The target was an anti-sigma factor antagonist from Streptosporangiales, possibly a single domain of the full protein. Its binding site joined two surfaces: a strand near the N-terminus, where basic and hydrophobic residues lay side by side, and a neighbouring helix bearing a phenylalanine and several acidic residues.

The target sequence was: MKLRLARRSLSGAVVVAVEGELDLFTAPFLRDEVRDAIKQDGAVLVLDLTSLSFMDSSGLSVLIEAWRLATSEGGGVTLAAPQAPVARILRTTGLDRRIKVYPDVDTAILGHPE

The starting binder, a nanobody, was: EVQLVESGGGVVQPGRSLRLSCAASGFTISSYYMHWVRQAPGKGLEWIGNIYPRGSTFYNPSLKSLVTISRDDSTNTLYLQMNSLRAEDTAIYYCARPSEPGYYDLEFAYWGKGTLVTVSS

Computed backbone of the complex, before any changes:
């Protein structure tokens, strides 16, 4: 069970890098991080999924909650660089139509309205 | 050298409150995500909660109403306030620190020796 998170601000967005695995045990810690990041640093959020190797339904639930919270605070969520297994889950669940996915952090930042 | 020393444990009656301390040396406590963890007799480790470098706190949902984590940066000390203690709260309580400052990591590199809390009539 492994999760590492790193937060940075870039070009008016808050970028949270998610490394490791999102499952029943680790997903709550990402939820806490997203809540803190939106409160402290802003609601224009990018989740960098470059190093995310696994995600189940617990992880999907946190992505949906993140999107709802960021939107309610006047921002939104975009996803950057998911690996093939994670990208497949986003596609098959249809979540990628609601939360936009981009090939890298820079394009994910530009994906936010103004 | 990094040291974490817990204190404040002891025998308490059910329903009472107790505050545990974790004195840190060798590093600045506010630079790290600091955690409280406990281990009841015959059980595995149970995460209690944490405090972020900038002061936000988060808790295990099963314990959220019973505990409060705080930090005094001037004394470099972490606290765990526990209320309405029950027999099932009998455990060794540890404070723990990740290996790197400023990164959230669930693998803790440094632990205190623990302080025993026994809740009994």
């Amino acid at each position: 069970m492994k999760l590492r998170l790193a937060r940075r601000s870039l070009s008016g967005a808050v970028v949270v890098a998610v490394e490791g695995e999102l499952d029943l045990f680790t997903a709550p810690f990402l939820r806490d991080e997203v809540r803190d990041a939106i409160k402290q640093d802003g609601a224009v959020l990018v989740l960098d999924l470059t190093s995310l190797s696994f995600m189940d339904s617990s992880g999907l639930s946190v992505l949906i909650e993140a999107w709802r919270l960021a939107t309610s605070e006047g921002g939104g969520v975009t996803l950057a660089a998911p690996q093939a297994p994670v990208a497949r889950i986003l596609r098959t669940t249809g979540l990628d139509r609601r939360i936009k996915v981009y090939p890298d952090v820079d394009t994910a930042i530009l994906g936010h309205p103004e | 050298e990094v040291q974490l020393v817990e204190s404040g444990g002891g025998v308490v009656q059910p329903g009472r409150s107790l505050r545990l301390s974790c004195a840190a040396s060798g590093f600045t406590i506010s630079s790290y995500y600091m955690h409280w963890v406990r281990q009841a007799p015959g059980k595995g480790l149970e995460w209690i909660g944490n405090i972020y470098p900038r002061g936000s706190t988060f808790y295990n949902p099963s314990l959220k109403s019973l505990v409060t984590i705080s930090r005094d940066d001037s004394t470099n000390t972490l606290y765990l306030q526990m209320n309405s203690l029950r027999a099932e709260d009998t455990a060794i309580y540890y404070c723990a620190r990740p290996s790197e400052p400023g990164y959230y990591d669930l693998e803790f590199a440094y632990w205190g020796k623990g302080t025993l809390v026994t809740v009994s009539s």

All structures and binding effects described here were predicted, and none was measured. Numbering runs sequentially along each chain and follows no antibody scheme.

In the starting model, the binder's CDR2 faced the helix through Y52, R54, S56 and F58, while Y103 and Y104 of CDR3 lay along the strand. Binder Y104, L106 and framework W47 gathered around target F29. A script chose mutations in the binder, and each mutant was built on, and compared with, the best design so far, called the working design.

The first mutant combined R54I and S56G in CDR2 with Y103L in CDR3. R54 had formed a salt bridge with target D41 while lying near the like-charged target R7, S56 had hydrogen-bonded to target D36, and Y103 had rested on target R4 and A6. Predicted affinity was far lower. No reliable binding pose emerged, so the cause was uncertain, although removing two polar partners of the acidic helix may have contributed.

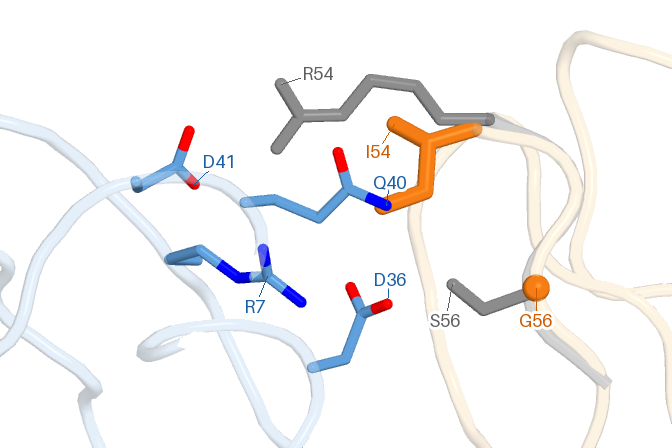
R54I and S56G are overlaid on the earlier pose near target R7, D36, Q40 and D41, with old side chains gray, new ones orange and target residues blue. Dashes in these pictures mark polar contacts in a single prediction; the discussion ignores those that don't recur across predictions.

F58H was paired with E107Q. In CDR2, F58 had lain against target D32 and D36, whereas E107 in CDR3 had only grazed target K2. The predicted effect was strongly negative, and the binder could not be placed with confidence. A smaller, more polar ring may have covered the helix less well, but its effect could not be separated from the loss of charge at 107.

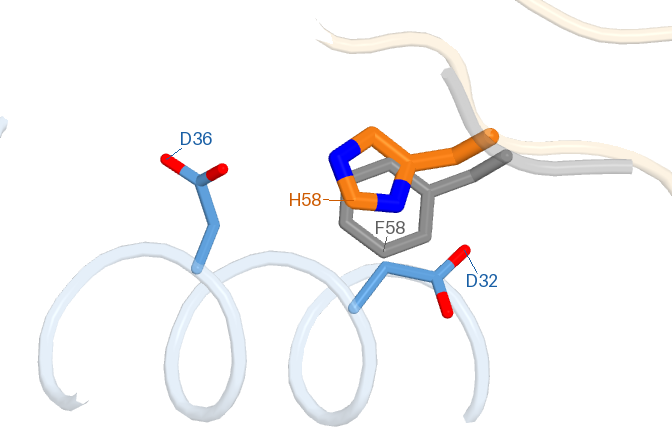
F58H is shown beside target D32 and D36.

Another mutant carried S31D in CDR1 with D105S and L106R in CDR3. S31 had made no lasting contact, D105 had brushed target L3 and R4, and L106 had leaned on target F29. Predicted affinity fell sharply, leaving no dependable pose. Putting a charge in place of leucine beside the target phenylalanine was one plausible cause.

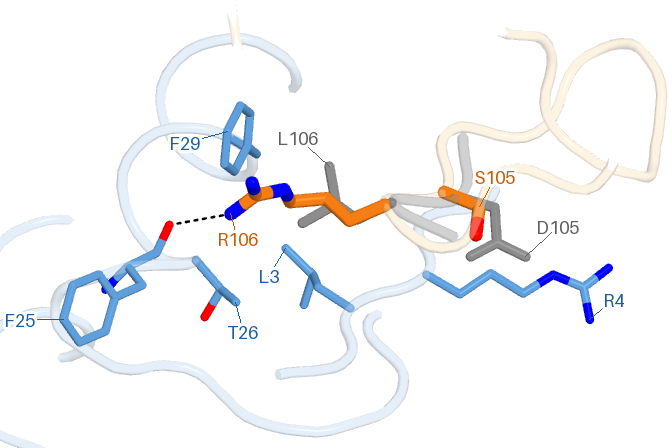
L106R and D105S appear with target L3, R4, F25, T26 and F29.

Y52K, F58Y and Y104S altered both contacting loops. Y52 had hydrogen-bonded to target E33 and touched target D36, and F58 had covered target D32 and D36. Y104 had contacted target L5 and F29, with a backbone-to-backbone hydrogen bond to the former. Predicted affinity was higher, and all three mutations entered the working design.

K52 now formed a salt bridge with target D32 while still touching D36, and Y58 lay on target F29 and D32. S104 kept both interactions with target L5 but lost F29. Elsewhere, binder Y33 in CDR1 took over the hydrogen bond to target E33, and binder R54 no longer sat close to target R7. Better charge pairing with the helix probably helped, though no mutation was tested alone.

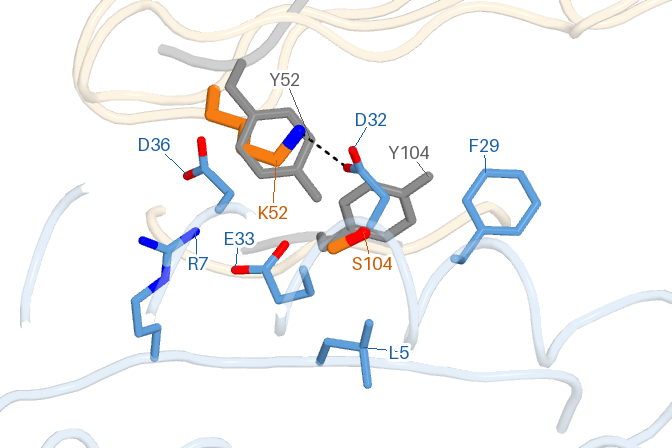
Y52K and Y104S are drawn among target L5, R7, F29, D32, E33 and D36.

On this background, K52F replaced the lysine paired with target D32, and S104Y restored tyrosine where serine had touched target L5. The result was a much lower predicted affinity. With no trustworthy pose to inspect, the lost salt bridge remained a reasonable suspect, as did the returning tyrosine.

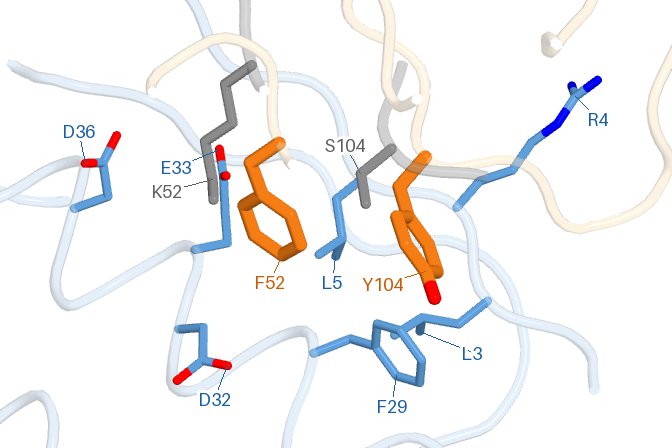
S104Y and K52F are shown with target L3, R4, L5, F29, D32, E33 and D36.

G102A and S104T each added a methyl group to CDR3. G102 had lightly touched target L5 and A6, and S104 had held target L5 through packing and the backbone bond. The predicted effect was large and negative. T104 kept the bond but lost the packing, while A102 only skimmed target A6. The loop may have fitted the strand less well, although such small contact changes hardly explained the size of the loss.

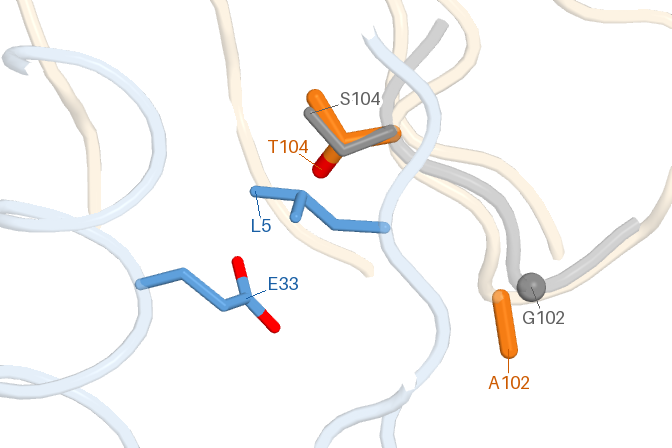
S104T and G102A appear beside target L5 and E33.

S30T changed a CDR1 residue with no stable target contact, and S104F changed the serine lying against target L5. Predicted affinity was far higher, and both mutations were carried into the working design. F104 preserved the backbone bond and packed against both target L5 and F29, while T30 still made no stable contact. A hydrophobic ring spanning strand and helix was therefore the likelier source of the gain, although the two mutations were not separated.

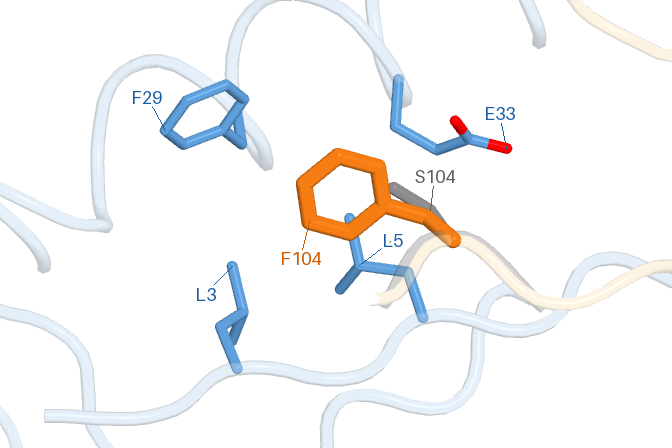
S104F is shown with target L3, L5, F29 and E33.

K52E and R54L replaced the CDR2 residues that had formed salt bridges with target D32 and D41, respectively. Predicted affinity dropped steeply, and no convincing complex was obtained. The loop had lost two positive charges and gained a negative one, which would be expected to suit an acidic helix poorly.

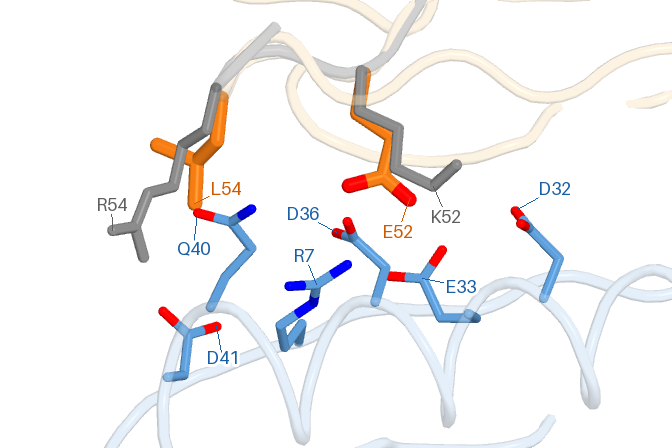
K52E and R54L are overlaid on the earlier pose near target R7, D32, E33, D36, Q40 and D41.

Y58F, F104Y and L106R changed three neighbours of target F29, of which Y58 had also touched target D32 and F104 target L5. Together they had a strongly negative predicted effect. Those contacts all persisted, F58 additionally reached target P28, and binder E107 gained a salt bridge with target K2. The contacts thus offered no clear explanation, though bringing a hydroxyl and a charge to a hydrophobic patch may have been costly.

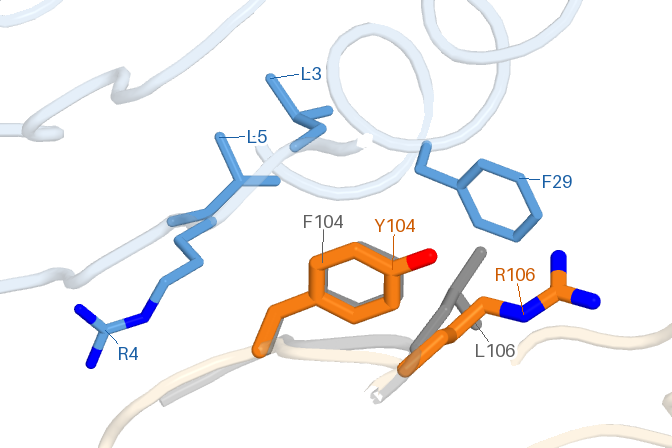
F104Y and L106R are drawn with target L3, R4, L5 and F29.

Y58F and F104Y, at the two rings flanking target F29, were also combined with S99E, at a CDR3 position without persistent contact. Predicted affinity was again much lower. E99 found no steady partner, F58 added target P28, and Y104 extended to target E33. Binder K52 gained a salt bridge with target E33 but left D36 and approached the like-charged R7. Binder D105 lost the salt bridge to target R4 that it had in the working design. Suspicion fell on the two recurring mutations.

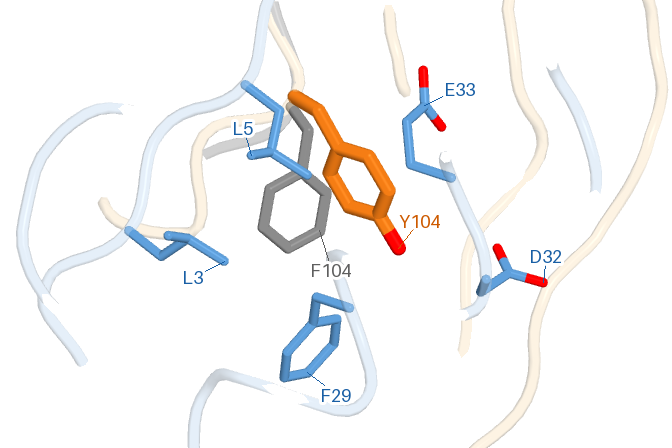
F104Y appears among target L3, L5, F29, D32 and E33.

K52D, E100Y and D105Q all altered charged residues. K52 had paired with target D32, while E100 and D105 in CDR3 had both formed salt bridges with target R4. This mutant had a far lower predicted affinity and no well-defined pose. Charge complementarity had probably suffered on both sides of the site, with an acid facing the acidic helix and the strand's arginine deprived of its partners.

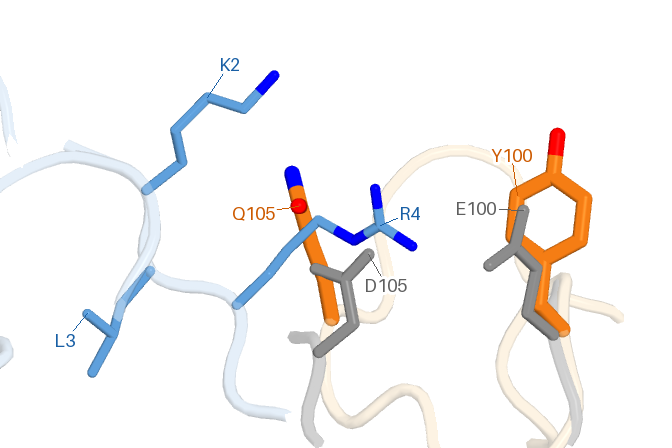
D105Q and E100Y are overlaid on the earlier pose beside target K2, L3 and R4.

S56Y replaced the serine hydrogen-bonded to target D36, and Y103H the ring lying over target R4 and A6. The predicted effect was negative by a wide margin. Y56 bonded to target Q40 instead, and H103 retained only target A6. Binder E100 lost its salt bridge with target R4, and binder R54 came close to target R7. New contacts from binder F104 and L106 to target L3 apparently could not make up for the disturbance around target D36 and R4.

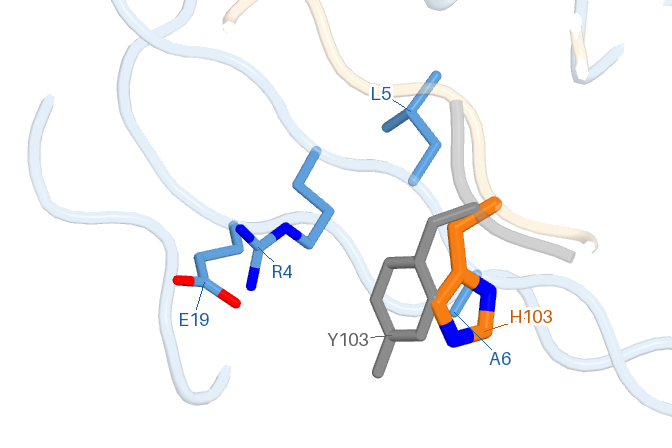
Y103H is shown with target R4, L5, A6 and E19.

Y58L and F104M exchanged two rings for non-aromatic hydrophobic side chains. Y58 had rested on target F29 and D32, and F104 on target L5 and F29. Predicted affinity was lower. Both replacements kept these partners, and binder M104 and L106 reached target L3, but both salt bridges to target R4 disappeared and binder R54 neared target R7. The rigid rings may have held the loops in a better position for charge pairing.

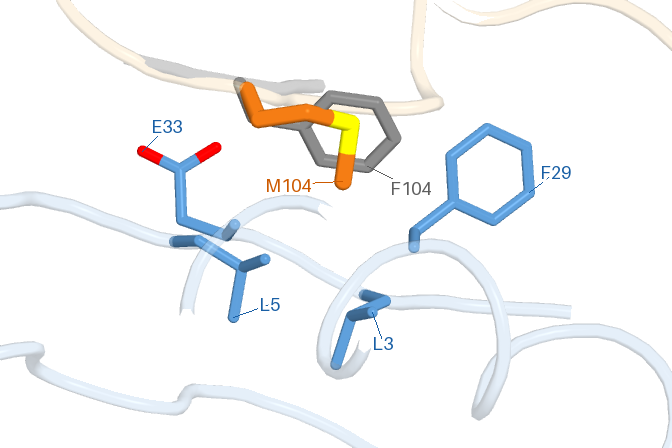
F104M is drawn beside target L3, L5, F29 and E33.

Y103I and F104V introduced branched side chains where Y103 had covered target R4 and A6 and F104 had spanned target L5 and F29. The predicted effect was negative. V104 maintained its predecessor's contacts, but I103 no longer reached target R4, and binder Y33 stopped packing against target E33. Contacts gained elsewhere, including a salt bridge from binder K52 to target D36, seemingly did not offset the smaller packing surface.

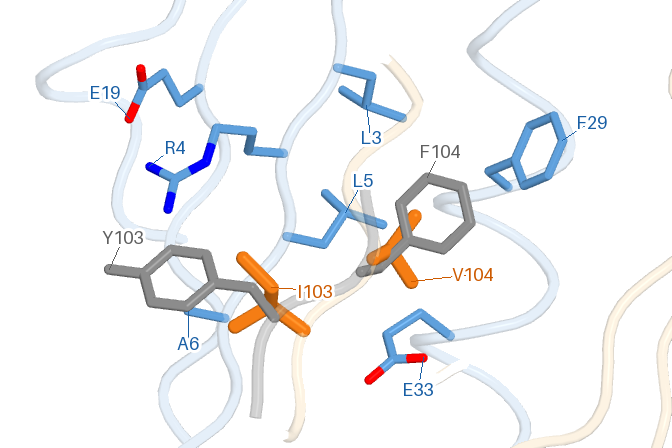
F104V and Y103I appear with target L3, R4, L5, A6, E19, F29 and E33.

S56A, Y103R and L106V were made together. S56 had bonded to target D36, Y103 had lain on target R4 and A6, and L106 had touched target F29. The combination lowered predicted affinity. V106 kept target F29 and added K2 and L3, but A56 lacked the hydroxyl for its hydrogen bond. R103 still touched target A6 while placing a positive charge beside target R4. That repulsion and the missing bond were both plausible causes.

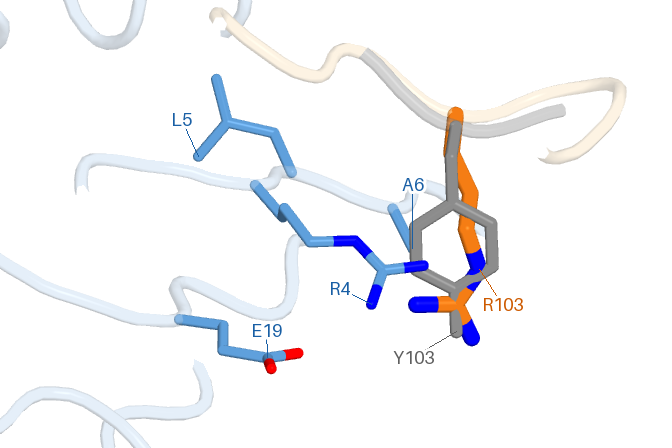
Y103R is shown near target R4, L5, A6 and E19.

Y58F and F104Y were then made without a third mutation, in effect moving a hydroxyl from the ring on target F29 and D32 to the ring on target L5 and F29. Predicted affinity was far below that of the working design. F58 again added target P28, binder Y104 and K52 reached target E33, K52 neared target R7, and binder D105 lost its salt bridge with target R4. The pair alone thus sufficed for a large loss, so the earlier losses with it could not be assigned to L106R or S99E. A hydroxyl at 104 may have been poorly accommodated, but its removal from 58 could also have mattered.

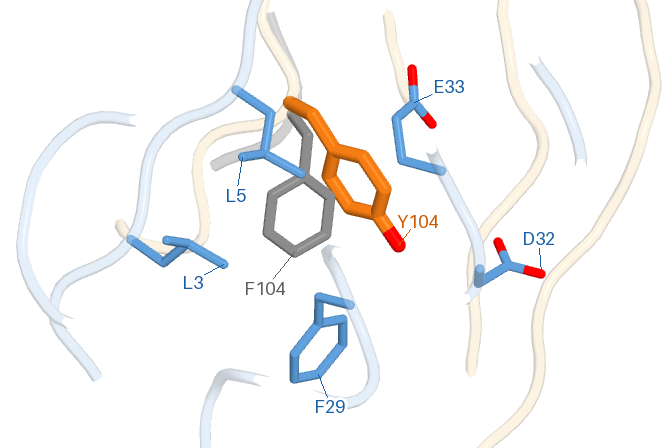
F104Y is drawn with target L3, L5, F29, D32 and E33.

E100D, Y103F and F104W each preserved the class of side chain. E100 had paired with target R4, Y103 had covered target R4 and A6, and F104 had contacted target L5 and F29. Predicted affinity came out lower. All these interactions survived and W104 also touched target L3, so the contacts did not explain the result. Exact side-chain size may have mattered.

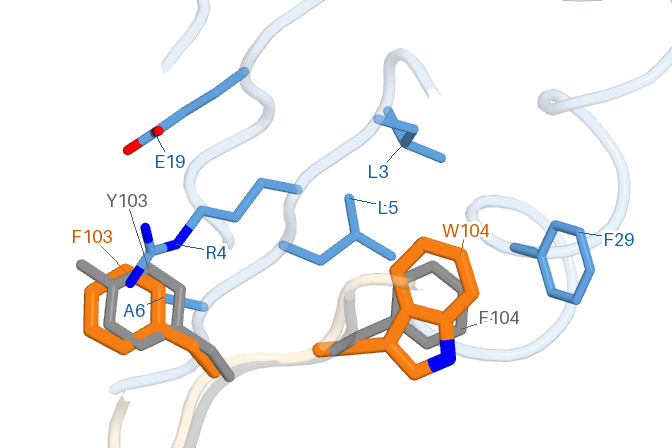
F104W and Y103F appear among target L3, R4, L5, A6, E19 and F29.

The best design overall differed from the start by S30T, Y52K, F58Y and Y104F, the last reached by way of serine. Its predicted affinity was far higher than that of the starting nanobody, and its interface was modelled with confidence.

Its sequence was: EVQLVESGGGVVQPGRSLRLSCAASGFTITSYYMHWVRQAPGKGLEWIGNIKPRGSTYYNPSLKSLVTISRDDSTNTLYLQMNSLRAEDTAIYYCARPSEPGYFDLEFAYWGKGTLVTVSS

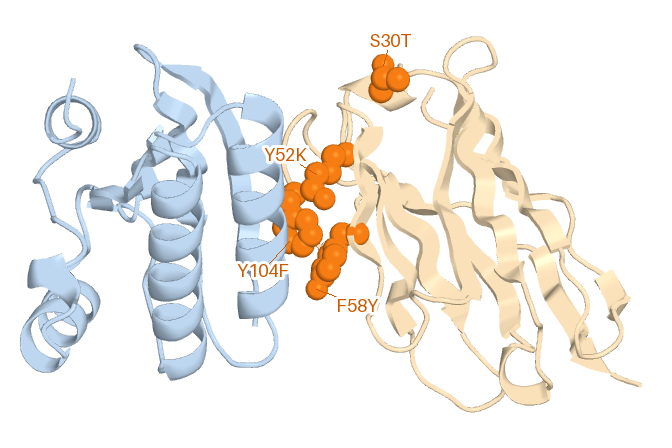
The whole final complex is shown with the target pale blue, the binder pale orange and the side chains that differ from the start as orange spheres.

Taken together, the predictions favored a binder with a hydrophobic centre and oppositely charged flanks, although every mutant carried several mutations and the preferences at single positions remained inferences. At the centre, they favored phenylalanine at binder position 104, spanning target L5 and F29 with its backbone bonded to the strand, while binder W47, Y58 and L106 also surrounded target F29. Facing the acidic helix, they favored positive side chains at 52 and 54, paired with target D32 and D41, and the hydroxyls of binder Y33 and S56, bonded to target E33 and D36. Facing the strand, they favored acids at 100 and 105 around target R4, and tyrosine at 103 over target R4 and A6.

The predictions disfavored combinations that removed or reversed these charges, put arginine at 103, replaced the rings at 58, 103 or 104 with smaller side chains, or swapped the tyrosine at 58 and the phenylalanine at 104. Extra contacts with target K2, L3, P28 or Q40 arose only in mutants of lower predicted affinity, which suggested that widening the interface was no substitute for a well-fitted centre and matched charges.